Redesigning an antibody Fv against a DUF6471 domain: which side chains suit which part of the surface

The target is a DUF6471 domain-containing protein from Anaerosporobacter, and the binder is an antibody Fv made of a VH and a VL chain. Every structure and outcome below is computed by a structure prediction model, and none has been tested in the laboratory. Residues are numbered sequentially along each chain shown.

Target sequence: MYRILKAEMVRANISIKQLSMKLDITERSLRNKINGVTEFTLSESLRINEVMNEKTKLNISLEDLFER

Starting design: VH: QVQLVQSGAEVKKPGSSVKVSCKASGGSISNHLVSWVRQAPGQGLEWMGWIIPGHGITNYAQKFQGRVIITADESSNTAYMELNSLKSEDTAVYYCAKAGKFDPNYPFSLLDIGDIIWGQGTMVTVSS VL: DIVLTQTPLSLPVSLGDQASISCRSSQSLAPGYKHQYLHWYLQKPGQSPKLLIYKVSNRASGVPDRFSGSGSGTDFTLKISRVEAEDLGVYFCSQTQNLYSITFGAGTKLELK

Here is the predicted structure of the unmutated complex.
Amino acid sequence: MYRILKAEMVRANISIKQLSMKLDITERSLRNKINGVTEFTLSESLRINEVMNEKTKLNISLEDLFER
Amino acid sequence: QVQLVQSGAEVKKPGSSVKVSCKASGGSISNHLVSWVRQAPGQGLEWMGWIIPGHGITNYAQKFQGRVIITADESSNTAYMELNSLKSEDTAVYYCAKAGKFDPNYPFSLLDIGDIIWGQGTMVTVSS
Amino acid sequence: DIVLTQTPLSLPVSLGDQASISCRSSQSLAPGYKHQYLHWYLQKPGQSPKLLIYKVSNRASGVPDRFSGSGSGTDFTLKISRVEAEDLGVYFCSQTQNLYSITFGAGTKLELK
Repeated sequence: MYRILKAEMVRANISIKQLSMKLDITERSLRNKINGVTEFTLSESLRINEVMNEKTKLNISLEDLFER
Repeated sequence: QVQLVQSGAEVKKPGSSVKVSCKASGGSISNHLVSWVRQAPGQGLEWMGWIIPGHGITNYAQKFQGRVIITADESSNTAYMELNSLKSEDTAVYYCAKAGKFDPNYPFSLLDIGDIIWGQGTMVTVSS
Repeated sequence: DIVLTQTPLSLPVSLGDQASISCRSSQSLAPGYKHQYLHWYLQKPGQSPKLLIYKVSNRASGVPDRFSGSGSGTDFTLKISRVEAEDLGVYFCSQTQNLYSITFGAGTKLELK
């Protein structure tokens, strides 16, 4: 479970639907990855970091965003 | 022991292209963050982009988007930076740098620049 | 973009002096989070940059303990407790907090009086 990612999605009002569309994956696939059932690819992780920082303007590092 | 050796200095005309090579020895470029940074004479450092060889992932600074192409050839352990449509303001020393290693068990190790190694730099002069 | 502003731009010293260089970022680096990717380099004439300090306060391998880094948020400082001749050159701060817009400060030249 990536608790920081989930919290920042709520804080920035970014839905599972919105993020799954930006990653070009299903909502179910994204839920499984966020909950730690399946792993993010490096490409997905980098894209999420980009999207989250564009939306939040907080400059959260990849290391912090994906802390387990 | 790890070394990055770059191709030699080049003199170019405006409107042409340059391709600078960066060969690693004593360590692999695969699964590392390889960056390109330039420095105009008497000026500071300017990031151009990076590549993660082995993953097919590149990213370019907005200023260079559409003019820069960063590639890697893992079999020759060499990264490349090509800059197109050269202008006189592109006269600079071009550096490659290698840091961080992707680890599938610890992916953010890619961000660890504590072991960064820089190439010696390549002077590119653009003049009429 | 995160603009990094260094002060002073030139710092004349005598050998053995303490030196202090400031780097201020235009945006706070990840307030409330653990990792701030603010780094310091030394560049000597005719040479590539050399990493001194990474992630605010961590010394790179082989860097003497007279170099220290500190700060958080928007204000960061590099200190040299006793300047030696080999320390002369231009110091840059850099941030990799935003991997899509990596930036550098303009530099601070450490030079003899």

The starting design is the first template. Its VH sits over a greasy part of a target helix: I52, H55 and I57 in CDR-H2, with F102 and L110 in CDR-H3, all pack against target L42, and I57 also reaches S43 and L46. Further along CDR-H3, F108 lies against target E63 and L111 against L62. The VL covers a more polar, acidic region. In CDR-L1, Y33 packs on target I4, I60 and D64 and hydrogen-bonds to E8, K34 forms a salt bridge with E67, and H35 and Y37 engage the E63 and D64 area. K55 in CDR-L2 pairs with E63, while Q97 and Y100 in CDR-L3 hydrogen-bond to the target backbone at N59 and L46. Each design below is compared with the current template, and replaces it only if it is predicted to be better.

Problem: The VL mutations S28G and P31F fall in CDR-L1, and K55G falls in CDR-L2. How does the template respond to all three?

Solution: The design is predicted to bind more weakly, so the template stays. G28 gains a backbone hydrogen bond to target N59, and F31 only grazes L58. K55, however, gives up its salt bridge with E63, and the neighboring A30 loses its backbone hydrogen bond with L58. VH F108 picks up L62 and F66, which evidently does not make up the difference. Losing a positive charge beside an acidic residue is a plausible cost, though the three mutations are not separated.

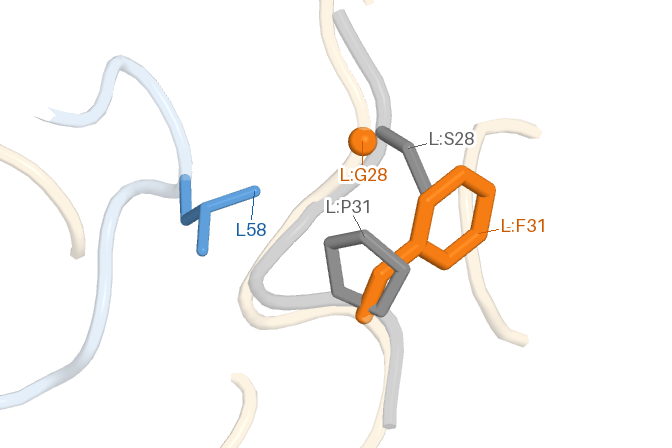
Close-up of VL S28G and P31F near target L58, with the old side chains in gray, the new ones in orange and the target in blue. Each close-up shows one of several predicted models, with close polar atoms joined by dashes; the discussion ignores those that don't recur across predictions.

Problem: Two VH mutations in CDR-H3, F108N and L111G, are combined with VL Y37F in CDR-L1. What becomes of the interface?

Solution: Predicted affinity falls sharply, and the template is kept. In the template, F108 packs on target E63, L111 on L62, and Y37 both packs on S61 and hydrogen-bonds to E63. The model finds no reliable placement for the new design, so its contacts cannot be read. The mutations do remove two large hydrophobic side chains and one hydroxyl, which may explain part of the loss.

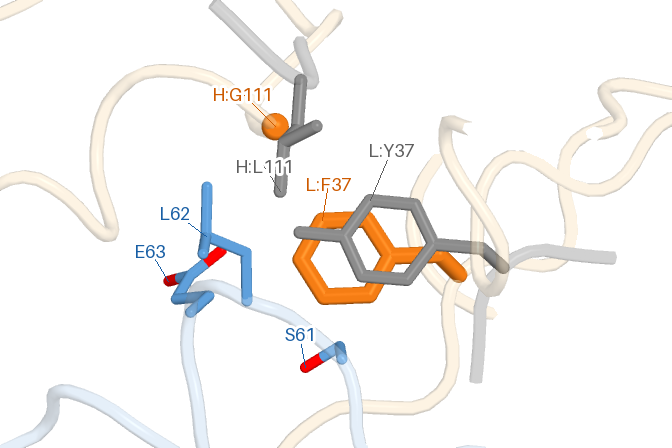
Close-up of VL Y37F and VH L111G, with target S61, L62 and E63.

Problem: VH H55Y changes CDR-H2, VH N105R changes CDR-H3, and VL A30P changes CDR-L1. Is the combination an improvement?

Solution: No, the modelled interaction gets weaker, and the template is unchanged. There, H55 packs on target L42, N105 lightly touches R68, and A30 shares a backbone hydrogen bond with L58. The new arrangement is too uncertain to compare contact by contact. Proline restricts the backbone, so A30P may disturb that hydrogen bond, but the other two mutations could matter as much.

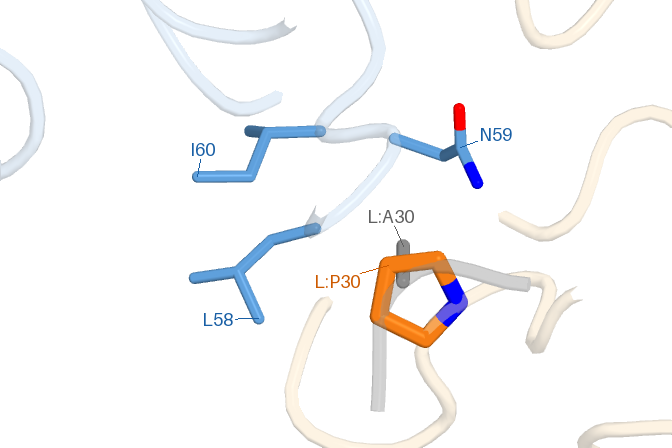
Close-up of VL A30P, with target L58, N59 and I60.

Problem: VH I52M in CDR-H2 and VH F102R in CDR-H3 both alter residues facing target L42, while VL Y33L alters a central CDR-L1 residue. What is the combined effect?

Solution: The design is expected to reduce affinity by a large margin, and it is dropped. The template has I52 and F102 packed on L42, and Y33 packed on I4, I60 and D64 with a hydrogen bond to E8. No trustworthy pose emerges for the variant. One likely contributor is that leucine cannot hydrogen-bond to E8 through its side chain, but the contacts do not settle which mutation does the harm.

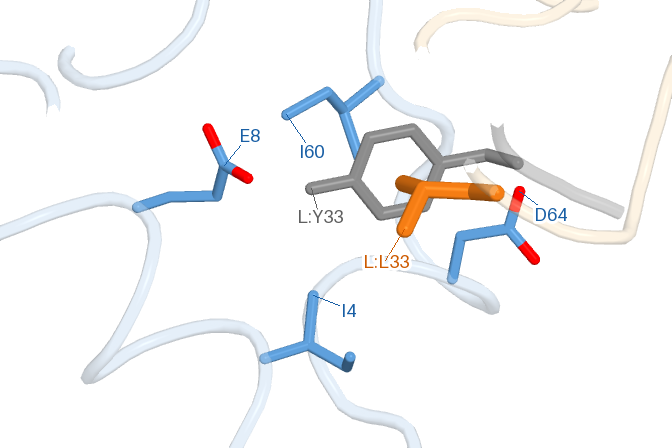
Close-up of VL Y33L, with target I4, E8, I60 and D64.

Problem: VH I57P in CDR-H2, VH F102N in CDR-H3 and VL Y37A in CDR-L1 each shorten or reshape a side chain at the interface. How much does this change?

Solution: Very little: predicted affinity stays about level, and the template is retained. P57 still packs on target S43 and L46 but leaves L42. N102 and A37 have no lasting contact, and H55 also comes away from L42. Meanwhile F108 moves off E63 and onto S45, L62 and F66. That new hydrophobic contact may offset the losses.

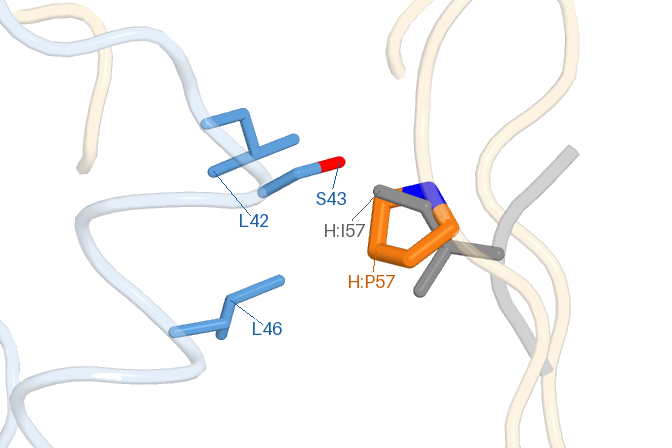
Close-up of VH I57P, with target L42, S43 and L46.

Problem: VH F102M and N105E sit in CDR-H3, and VL Y100D sits in CDR-L3 close to target E50. Does the template tolerate them together?

Solution: It does not; a large predicted loss follows, and the design is set aside. In the template, F102 packs on L42, N105 skims R68, and Y100 packs on E50 while its side chain hydrogen-bonds to the backbone of L46. The variant's pose is not dependable enough to show what replaces these contacts. An aspartate near E50 puts two negative charges close together, a reasonable suspect but not an isolated one.

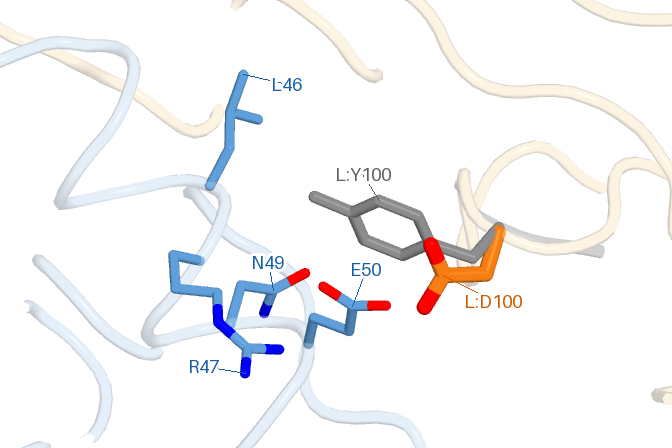
Close-up of VL Y100D, with the variant laid onto the earlier design's pose and target L46, R47, N49 and E50 drawn.

Problem: VH I57L in CDR-H2, VH S109T in CDR-H3 and VL Y100N in CDR-L3 are made at once. Where does predicted affinity go?

Solution: It rises, and the design becomes the new template, carrying L57, T109 and N100 forward. L57 keeps its packing on target L42 and S43 but not L46. T109, like S109 before it, has no steady partner. N100 only skims E50 and loses the hydrogen bond to the backbone of L46. The visible gain is at VH P107, which now packs on S45, L62 and F66. That may help, but the contacts do not assign credit to any one mutation.

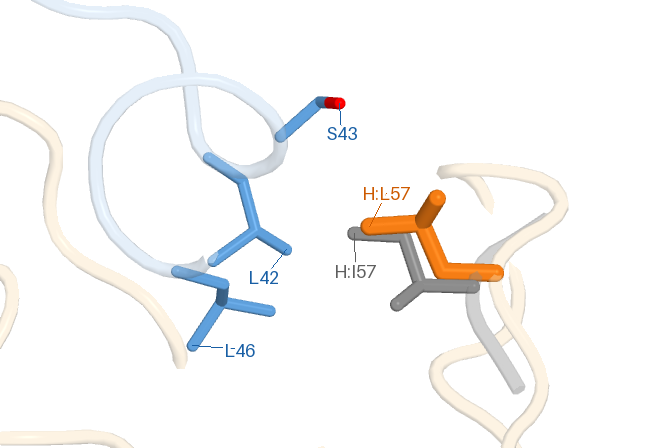
Close-up of VH I57L, with target L42, S43 and L46.

Problem: L57 in CDR-H2 now packs on target L42 and S43. What does the single mutation VH L57F do?

Solution: It is predicted to bind more weakly, so L57 stays. F57 keeps L42 but loses S43. Elsewhere, P107 comes off L62 and VL Y33 no longer packs on E8, while L111 gains L62. Because this mutation stands alone, the loss belongs to it; the larger, flat ring probably fits this spot less well than leucine.

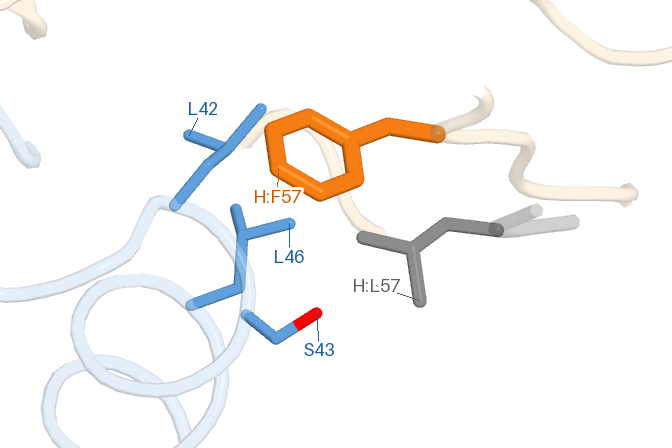
Close-up of VH L57F, with target L42, S43 and L46.

Problem: VH P107S changes CDR-H3, while VL L29I and Y33K change CDR-L1, the last placing a positive charge near target E8. Is this a net gain?

Solution: It is a predicted loss, and the template holds. K33 does form a salt bridge with E8 and still packs on I60 and D64, but it gives up Y33's packing on I4. S107 merely brushes L42, where P107 had packed on S45, L62 and F66, and I29 has no steady contact. F108 gains S45 and F66, yet Y37 stops packing on E63 and K55 loses its salt bridge there. The new charge pair apparently does not repay the lost contacts, although the mutations remain entangled.

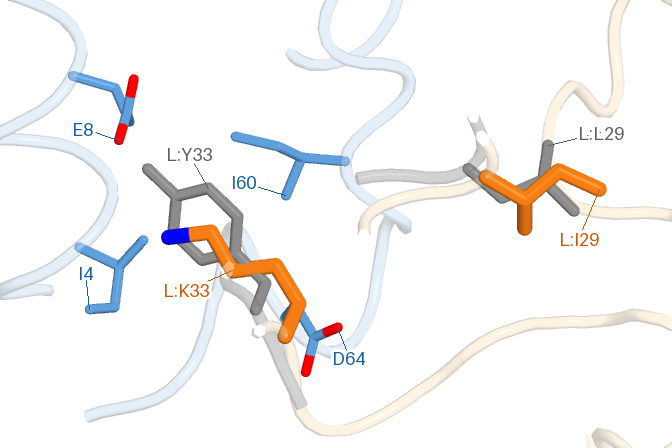
Close-up of VL Y33K and L29I, with target I4, E8, I60 and D64.

Problem: VH I52N in CDR-H2, VH F108K in CDR-H3 and VL H35R in CDR-L1 all introduce more polar or charged side chains. What do they do to the interface?

Solution: The modelled interaction gets much weaker, and none is kept. This is surprising from the contacts alone. R35 forms salt bridges with target E63, D64 and E67, and N52 packs on L42 and L46 and hydrogen-bonds to S43. W50, L57 and F102 also find new neighbors. Against that, K108 loses F108's packing on L62 and E63, L57 leaves L42, and P107 leaves S45 and L62. Trading an aromatic ring for a charge beside L62 may be costly, but the contacts do not fully account for so large a drop.

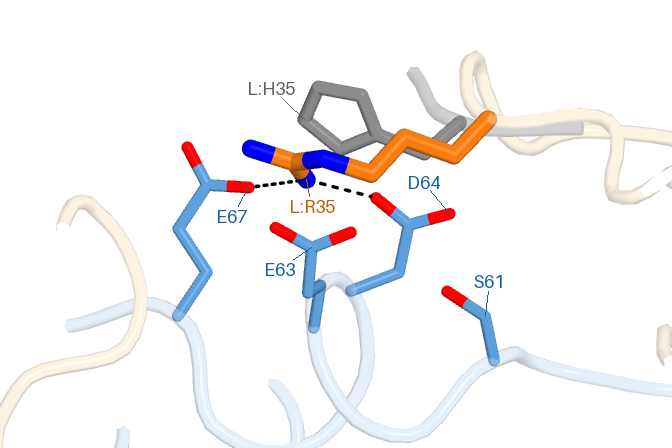
Close-up of VL H35R, with target S61, E63, D64 and E67.

Problem: P104 in CDR-H3 lightly touches target E39. What follows from the lone mutation VH P104K?

Solution: A predicted gain follows, and K104 joins the template. The contacts do not explain it: K104 has no steady partner, and P107 even loses its packing on S45, L62 and F66. A positive charge in the neighborhood of acidic E39 may favor binding without a fixed contact, but that is only an inference.

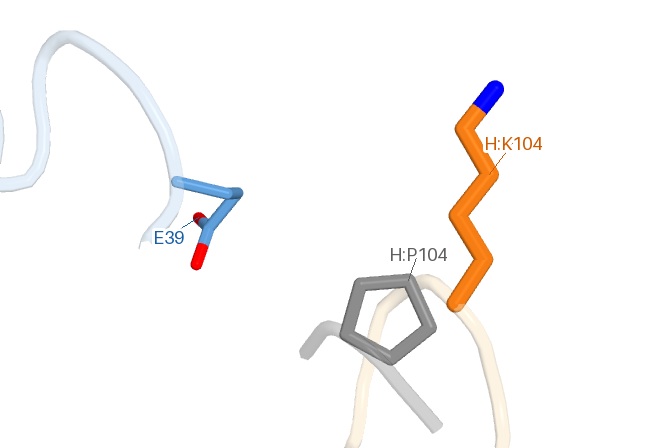
Close-up of VH P104K, with target E39.

Problem: P107 in CDR-H3 now makes only light contact with target L42, S45 and L62. Does VH P107T, made alone, matter?

Solution: Predicted affinity is essentially unchanged, and P107 remains. T107 makes no steady contact with the target. With so little contact to lose in this template, a near-neutral result is understandable.

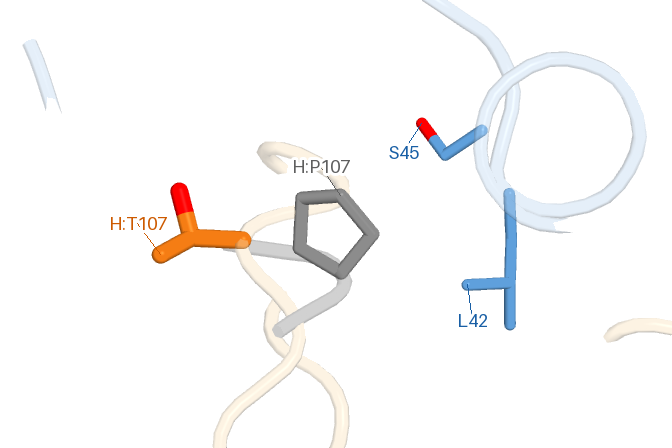
Close-up of VH P107T, with target L42 and S45.

Problem: VH L111N in CDR-H3, VL S28A in CDR-L1 and VL N100E in CDR-L3 are combined. How does the interface fare?

Solution: The design is expected to reduce affinity, and the template survives. A28 keeps the backbone hydrogen bond to target N59 that S28 makes, so that contact is not what is lost. N111 only grazes S61, L62 and E63, where L111 had packed on L62. E100 still packs on E50, but now sets one negative charge against another, which probably hurts; the weaker packing at N111 may contribute too.

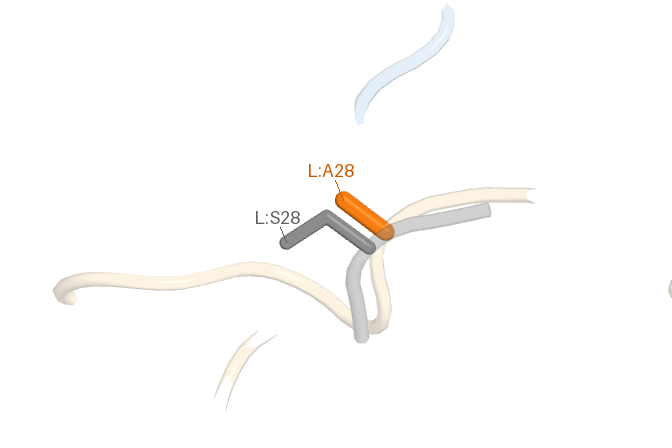
Close-up of VL S28A, with no target residue close enough to be drawn.

Problem: Three VL mutations, S28K, L29I and Y33M, all fall in CDR-L1. How does the template cope?

Solution: It is matched but not surpassed, with no clear change in predicted affinity, so the mutations are not adopted. K28 keeps the backbone hydrogen bond to target N59, and I29 touches L58 lightly instead of N59. M33 loses the hydrogen bond to E8 but still packs on I60 and D64. VH I52 also comes off L42. The packing that methionine preserves may soften the loss of the hydroxyl.

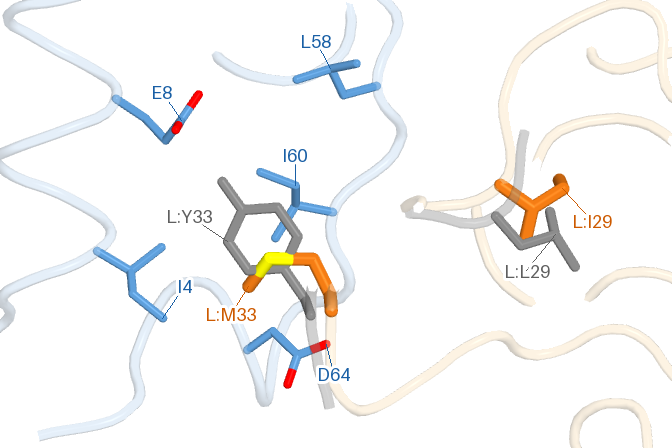
Close-up of VL Y33M and L29I, with target I4, E8, L58, I60 and D64.

Problem: VH A99G and L110P lie in CDR-H3, and VL G32Q lies in CDR-L1. None of the three original residues has a steady target contact in the template. Do the mutations register at all?

Solution: They do: the design is predicted to bind more tightly and becomes the template, with G99, P110 and Q32 carried forward. The contacts offer only a thin explanation. G99 touches nothing steadily, P110 skims target E63, and Q32 skims L58, while the unchanged VL Q97 adds packing on S61. An effect on loop shape is possible, since glycine loosens a backbone and proline stiffens it, but no mutation is isolated.

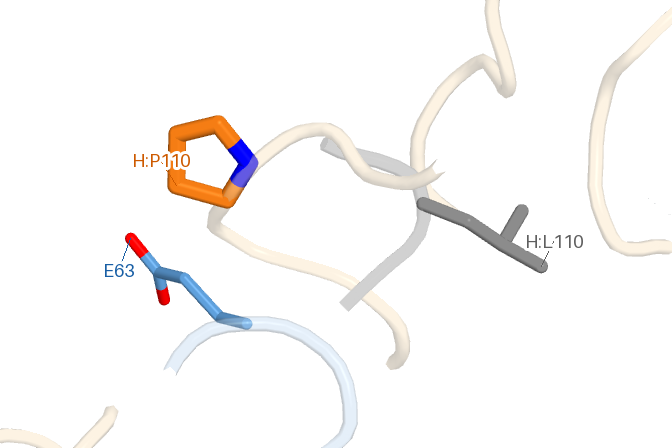
Close-up of VH L110P, with the old binder laid onto the new pose and target E63 drawn.

Problem: VH P107L in CDR-H3, VL A30L in CDR-L1 and VL N98H in CDR-L3 each enlarge a side chain. Is there room for them?

Solution: Apparently not, as predicted affinity falls steeply and the template stands. In it, P107 packs on target S45 and F66, A30 packs on I60, and N98 brushes N59. The variant has no dependable pose, so its contacts say nothing about the cause. Crowding from the added bulk is a fair guess, without showing where.

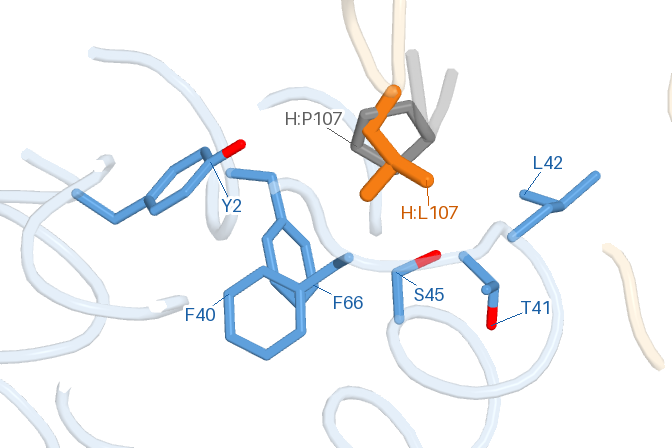
Close-up of VH P107L, with target Y2, F40, T41, L42, S45 and F66.

The last template is therefore the best design overall, and is predicted to bind far more tightly than the starting one. It carries I57L, A99G, P104K, S109T and L110P in VH, and G32Q and Y100N in VL. The model is moderately confident in its interface.

Final design: VH: QVQLVQSGAEVKKPGSSVKVSCKASGGSISNHLVSWVRQAPGQGLEWMGWIIPGHGLTNYAQKFQGRVIITADESSNTAYMELNSLKSEDTAVYYCAKGGKFDKNYPFTPLDIGDIIWGQGTMVTVSS VL: DIVLTQTPLSLPVSLGDQASISCRSSQSLAPQYKHQYLHWYLQKPGQSPKLLIYKVSNRASGVPDRFSGSGSGTDFTLKISRVEAEDLGVYFCSQTQNLNSITFGAGTKLELK

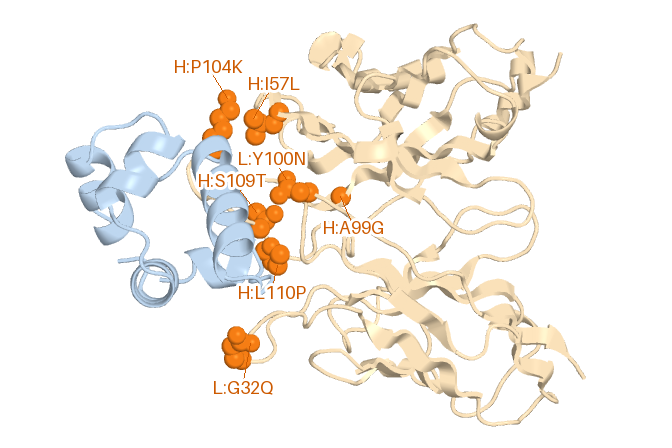
The whole final complex, with the target in pale blue, the binder in pale orange and the side chains that differ from the start as orange spheres.

Taken together, the predictions favor a binder with two faces. The VH face needs hydrophobic side chains against target L42, L62 and F66. At position 57, leucine is preferred to phenylalanine, the clearest lesson here because that swap was made alone. Keeping I52 and F108 also looks wise, since their replacements appear only in designs with large predicted losses, though always in company. F102 is less clear: arginine and methionine occur in poor designs, asparagine in a neutral one. P107 tolerates threonine, while serine and leucine appear only in weaker combinations. Lysine at 104 is favored on its own, even without a visible partner.

The VL face needs polar and positively charged groups near target E8, E63, D64 and E67, set among side chains that can also pack. Y33 does both; methionine seems tolerated there, whereas leucine and lysine come with losses. K34, H35 and K55 suit the acidic patch, but H35R warns that extra salt bridges do not guarantee a better prediction. Position 28 holds its backbone hydrogen bond to N59 with several side chains, so its identity seems less critical to that contact. A30 is best left small, since proline and leucine both appear in weaker designs. At position 100, asparagine belongs to a favored design, and acidic residues facing E50 are best avoided. Most of these lessons come from grouped mutations, so they are best treated as leads to test one at a time.